A phenylalanine in a loop, flanked by tyrosine, serine, leucine and proline, marks the site considered here on the mite group 2 allergen-like protein Ixo r 2 (isoform X1) of Rhipicephalinae ticks. The binder is a helical miniprotein of 78 residues. All structures are predictions, and every effect on binding is computed from their interfaces, not measured.

Target sequence: MIVGAAHFFEMCSTMTSFLILSGAFVMTTAQRKIRFENCTEGGESIQSFVVTPCSSDPCVVPIGSGINISFELISSMQHFVPGIADQDSVNLRLDPRVQLLTIELPIPGVERDACKLTNTACPVSEGQLVRGTVPVHVYSFLPPMTVVTIWRVYGDKGLMACGTTNVTISRI

Starting binder sequence: MASKEETEKKGEEVLKMVKEFLKEAEERGIKVDEDALEFFLVILFSILDMANPELAEKIYEKYKEKLEKKFEEFKKKQ

The two are predicted to dock like this:
Amino acid sequence: MIVGAAHFFEMCSTMTSFLILSGAFVMTTAQRKIRFENCTEGGESIQSFVVTPCSSDPCVVPIGSGINISFELISSMQHFVPGIADQDSVNLRLDPRVQLLTIELPIPGVERDACKLTNTACPVSEGQLVRGTVPVHVYSFLPPMTVVTIWRVYGDKGLMACGTTNVTISRI
Amino acid sequence: MASKEETEKKGEEVLKMVKEFLKEAEERGIKVDEDALEFFLVILFSILDMANPELAEKIYEKYKEKLEKKFEEFKKKQ
């Protein structure tokens, strides 16, 4: 435990000032896996959401800022029709929305071609783990509030994934 | 009289907010389409309605055509 620390300790003596700076560094790169729920119609396809920057759950995001939402999902057929063979999905469509009371509103300015957002090349096979990152802009006219966001992904056979998570909008 | 003045003052603030929203979208390279119009108007007027439903209705009826025109002009520009 301490043998490697002895060598590192010499560096840490000079890095006392660095620890002060690293406190600021941690604040600028914070990311967080957040609580979410899979929608019933989407099954259990979504495995995780990670938001950057984010230091709380729900994430508090200031107006005028940009955030990245990194997702993991398992490609699955949610509207399976018996007797139809599984096929790869060449197209993945992202449909991000905010829910206000009973109304769902599309989030403007979000890339809707999920194949462009993923490290996984399309086409995607049934059961394949898909990872991607979605940049989202937080518009300045929005009031401070906690909103429910709804994330749907459609493959060639229909709904592949659906999840919800909360985000708190702040002025600062 | 104060009610009419309040409606006109708040309506002009709404027109300014449309301009600022469109500028922000442009600065981010965001294409303004029918989804952007729906997003902005529904959220804004929901907030106004919660604060003062009568005022929100008056502003919507008086300014809806100007708001839609401003969005259409911007959409043609991009």

The phenylalanine is target Phe141, which binder helices 1 and 2 both reach. Mutations always refer to the binder, and each mutant is built on and compared with the template, the best design up to that point.

The first mutant is Glu24Asp/Ile43Leu. Glu24, in helix 1, hydrogen-bonds to target His137 and Ser140 and lies against Tyr139, while Ile43, in helix 2, touches target Leu105, Phe141 and Leu142. The mutant ranks far lower. No reliable complex emerges, and the two mutations cannot be judged separately.

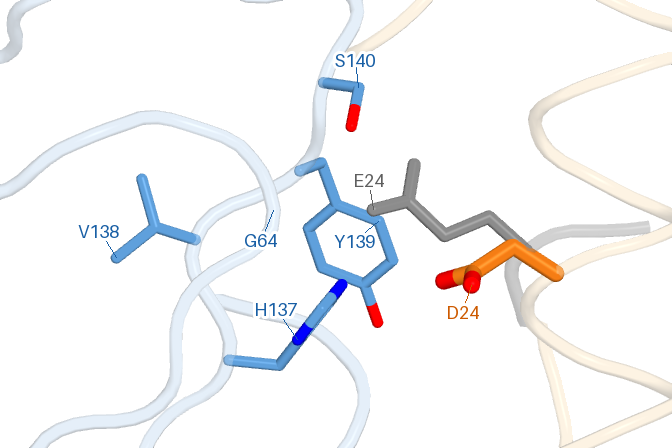
Glu24Asp overlaid on the template pose near target His137, Tyr139 and Ser140, with the old side chain gray, the new one orange and target residues blue. Only one of the repeated predictions is pictured each time, with dashes for its possible hydrogen bonds; the discussion ignores those that don't recur across predictions.

Glu38Ala/Phe40Leu shrinks two helix 2 side chains that rest on target Leu105 and Phe141, respectively. The calculation strongly disfavors it. Its placement is uncertain, and lost packing at either position could be responsible.

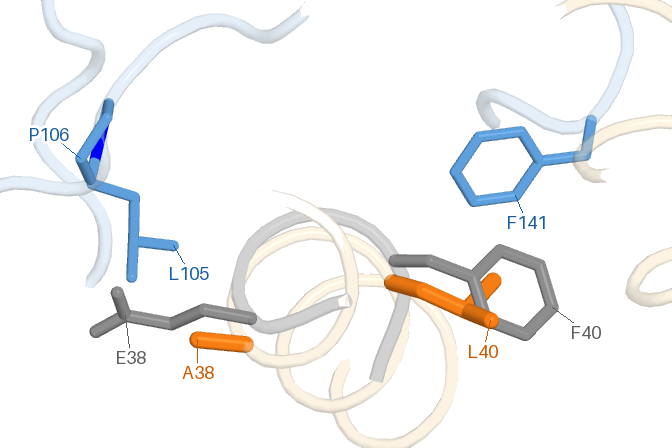
Glu38Ala/Phe40Leu with target Leu105, Pro106 and Phe141.

Ser46Thr adds a methyl group to a helix 2 residue with no consistent target contact. Predicted affinity is higher, and the mutant becomes the template. Thr46 meets target Leu100 and Leu101, probably because the methyl offers these leucines a nonpolar surface that serine lacks.

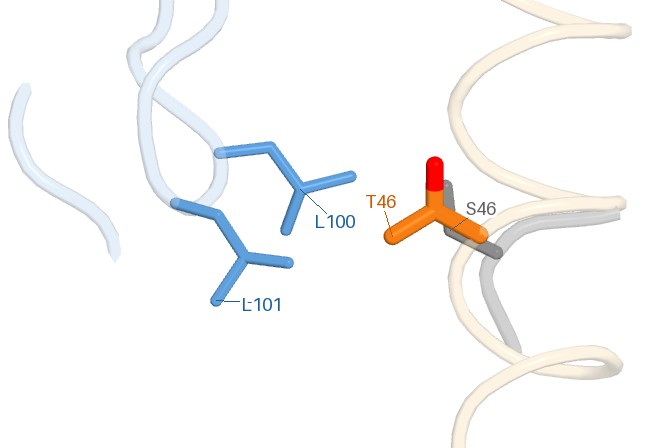
Ser46Thr beside target Leu100 and Leu101.

Glu24Asp/Phe40Leu alters the residue bonded to target His137 and Ser140 together with a ring lying on target Phe141. It is far inferior by the score. Asp24 keeps the hydrogen bonds and Leu40 still reaches Phe141, but binder Arg28 loses its bond to the target Gly64 backbone, and binder Ile30 leaves His137. The shorter side chains may hold their partners only by shifting the binder.

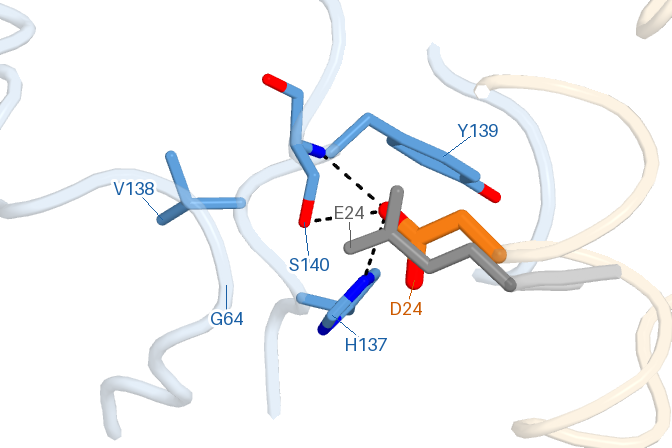
Glu24Asp near target Gly64, His137, Tyr139 and Ser140.

Ile47Tyr places a large ring in helix 2, where isoleucine contacts target Pro143. This mutant is predicted to bind much worse. Tyr47 still touches the proline and some new packing appears elsewhere, yet the Arg28 bond to target Gly64 and the Ile30 contact with His137 are lost. The added bulk seems to displace the binder.

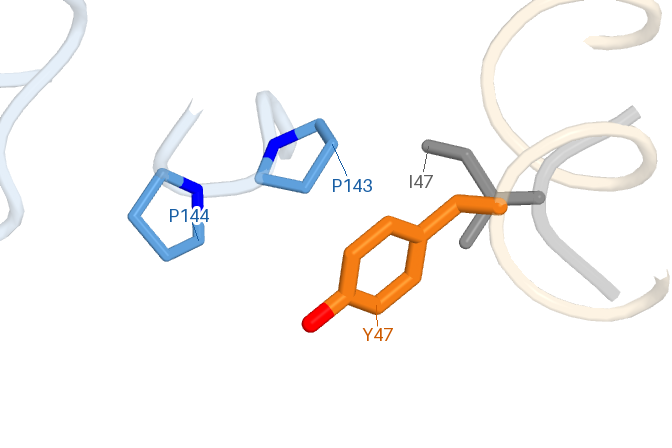
Ile47Tyr beside target Pro143 and Pro144.

Glu24Asp alone shortens the side chain serving target His137 and Ser140 by one methylene. It ranks much lower, with no dependable binding mode. This mutation is therefore unfavorable by itself, and since the charge is unchanged, reach is the likely issue.

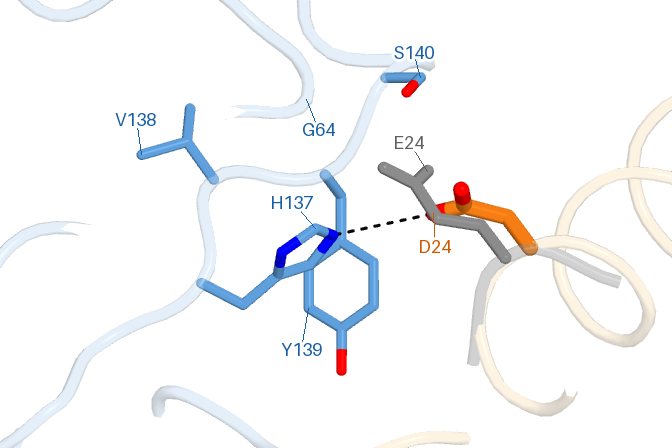
Glu24Asp with target His137, Tyr139 and Ser140.

Glu24Trp puts a broad indole in place of the carboxylate bonded to that histidine and serine. Predicted affinity falls sharply. The model cannot place the binder with confidence, presumably because tryptophan is bulky and cannot accept the same hydrogen bonds.

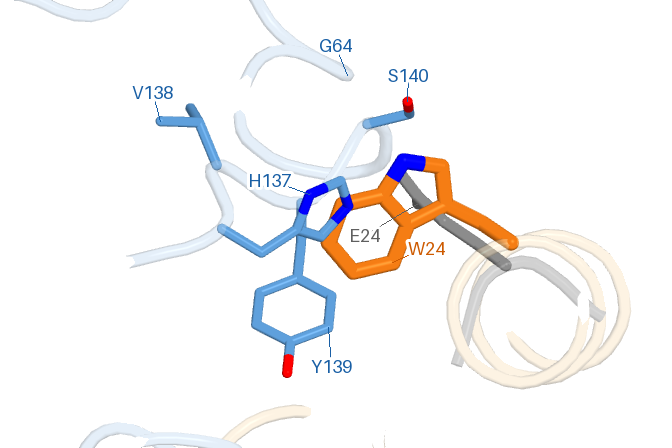
Glu24Trp overlaid on the template pose near target His137, Tyr139 and Ser140.

Phe40Tyr adds a hydroxyl to the ring that contacts target Phe141. Small as the change is, the calculation heavily disfavors it. No trustworthy structure is available to show why, although the hydroxyl may be crowded or lack a polar partner.

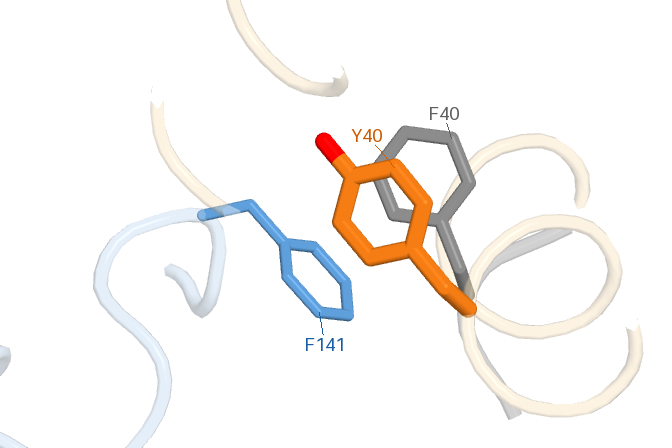
Phe40Tyr overlaid on the template pose beside target Phe141.

Val42Gly removes a helix 2 side chain that leans on target Leu105. The mutant is superior by the score and is carried forward. Gly42 only grazes target Ile103 and Leu105, while binder Met17 now reaches Phe141 and binder Met50 reaches Leu101. Binder Glu38 and Phe39 give up contacts with Leu105 and Ile107, respectively. Glycine usually destabilizes a helix, but here the vacated space may let the binder settle more favorably.

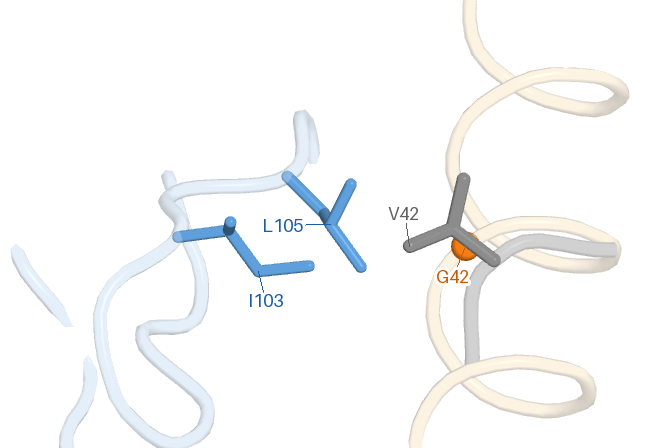
Val42Gly beside target Ile103 and Leu105.

Phe39Met/Phe40Tyr changes adjacent rings in helix 2. Phe39 sits among target Val98, Pro106, Pro108, Tyr139 and Phe141, and Phe40 also touches Phe141. The pair ranks far lower and yields no credible complex. Because Phe40Tyr alone behaves similarly, the effect of Met39 remains unknown.

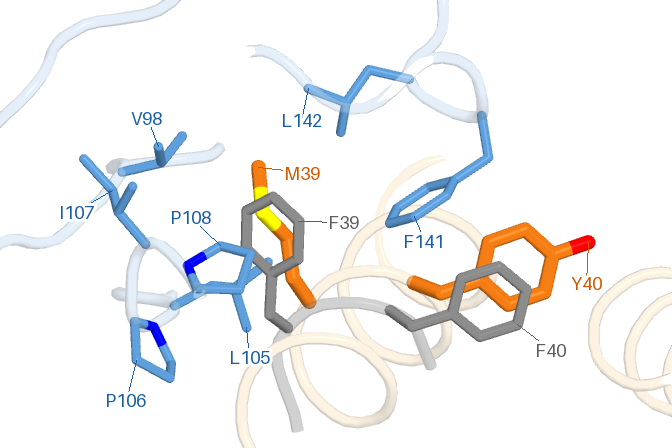
Phe39Met/Phe40Tyr among target Val98, Pro106, Pro108, Phe141 and Leu142.

Ala25Leu enlarges a helix 1 residue that just brushes target Tyr139. It is predicted to bind far worse. Leu25 does pack against the tyrosine, but binder Arg28, Ile30 and Met50 lose their contacts with target Gly64, His137 and Leu101, respectively. As with Tyr47, a larger side chain appears to push other parts of the interface apart.

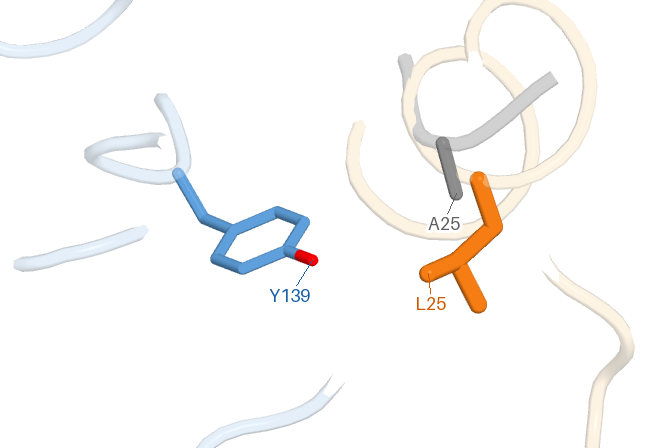
Ala25Leu beside target Tyr139.

Phe40Lys/Met50Phe replaces helix 2 residues that contact target Phe141 and Leu101, respectively. Predicted affinity is much lower, and the binder has no well-defined position. A charge in the aromatic cluster is a plausible cause, though a contribution from Phe50 cannot be excluded.

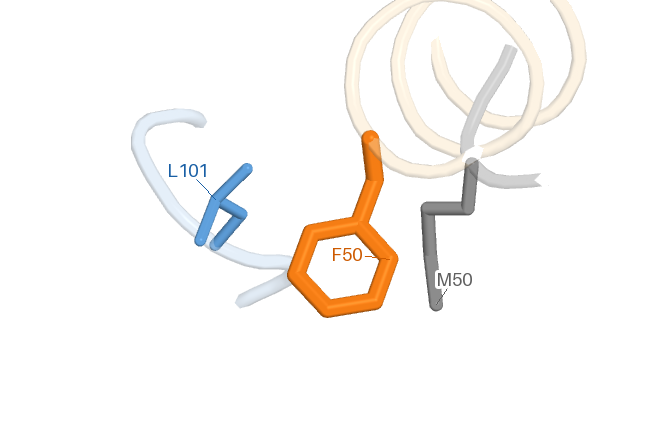
Met50Phe beside target Leu101.

Leu44Thr/Lys70Ile changes a residue in helix 2 and another in helix 3, neither in regular contact with the target. The calculation favors the pair, which becomes the template. Thr44 lightly touches target Phe141, and Ile70 still makes no stable contact. Binder Phe39 regains target Ile107, while Ile43 leaves Leu100 and Leu105 and Arg28 loses a hydrogen bond to His137. These contacts do not explain the gain, and neither mutation can be credited alone.

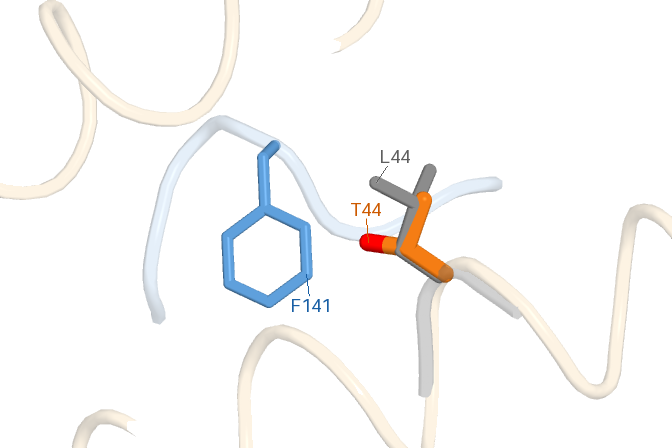
Leu44Thr beside target Phe141.

Arg28His replaces the helix 1 arginine that bonds to the target Gly64 backbone and lies against His137. The mutant ranks about level with the template, which is retained. His28 keeps the His137 packing without the Gly64 bond. That bond thus seems dispensable, and its loss in earlier mutants is more likely a sign of a shifted binder than the cause of their decline.

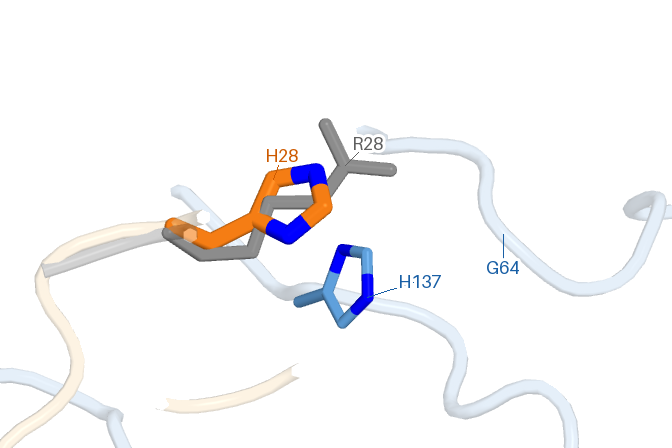
Arg28His near target Gly64 and His137.

Glu24Lys reverses the charge of the residue bonded to target His137 and Ser140. It is markedly inferior by the score, and no convincing complex forms in the model. Lysine is long enough, but its ammonium group cannot accept hydrogen bonds as a carboxylate does.

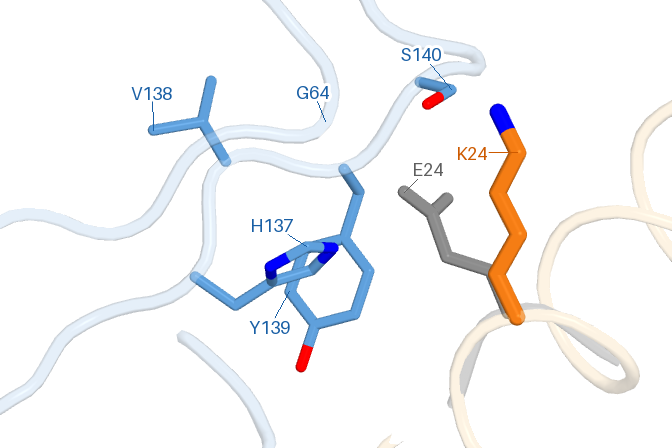
Glu24Lys overlaid on the template pose near target His137, Tyr139 and Ser140.

Glu24Phe substitutes a nonpolar ring for the same glutamate, which also lies against target Tyr139. The mutant ranks far lower, again without a reliable placement. Taken together, the substitutions here suggest that both the length and the hydrogen-bond acceptors of glutamate matter.

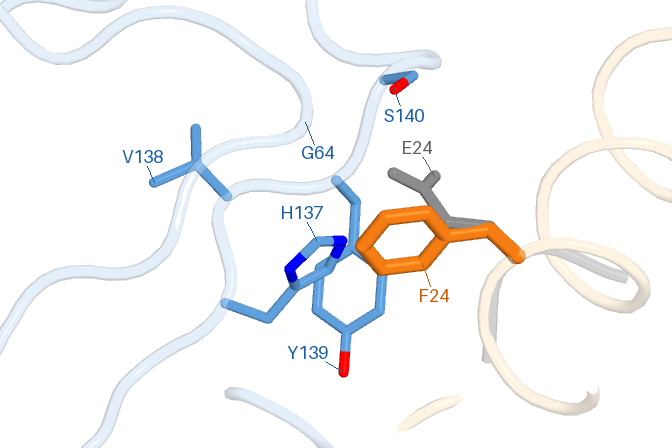
Glu24Phe overlaid on the template pose near target His137, Tyr139 and Ser140.

The best design overall is Val42Gly/Leu44Thr/Ser46Thr/Lys70Ile. It is predicted to bind far better than the starting binder, and its interface is modelled with confidence.

Final binder sequence: MASKEETEKKGEEVLKMVKEFLKEAEERGIKVDEDALEFFLGITFTILDMANPELAEKIYEKYKEKLEKIFEEFKKKQ

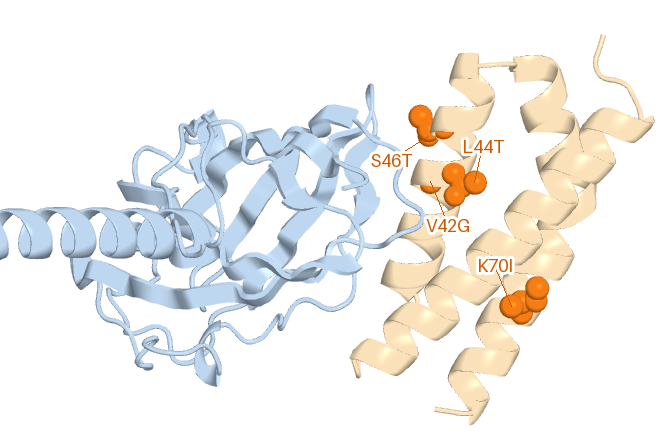
The final complex, with the target pale blue, the binder pale orange and side chains that differ from the start shown as orange spheres.

The predictions favor a binder that surrounds target Phe141 with nonpolar side chains, here Met17, Phe21, Phe39, Phe40 and Ile43, and places a glutamate at position 24 to bond with target His137 and Ser140. Phenylalanine is preferred at position 40, where even tyrosine is disfavored. Binder Ile30 against target Tyr139, Ala36 against Pro108 and a salt bridge from Asp35 to target Arg112 also persist, though none is tested by mutation. Along helix 2, the calculation favors threonine at 46 facing target Leu100 and Leu101, glycine over valine at 42, and Thr44 together with Ile70 in helix 3, while position 28 tolerates arginine or histidine. It argues against shortening Glu24 or making it aromatic or positive, and against added bulk at positions 25 and 47, where a local contact appears to come at the expense of the overall fit.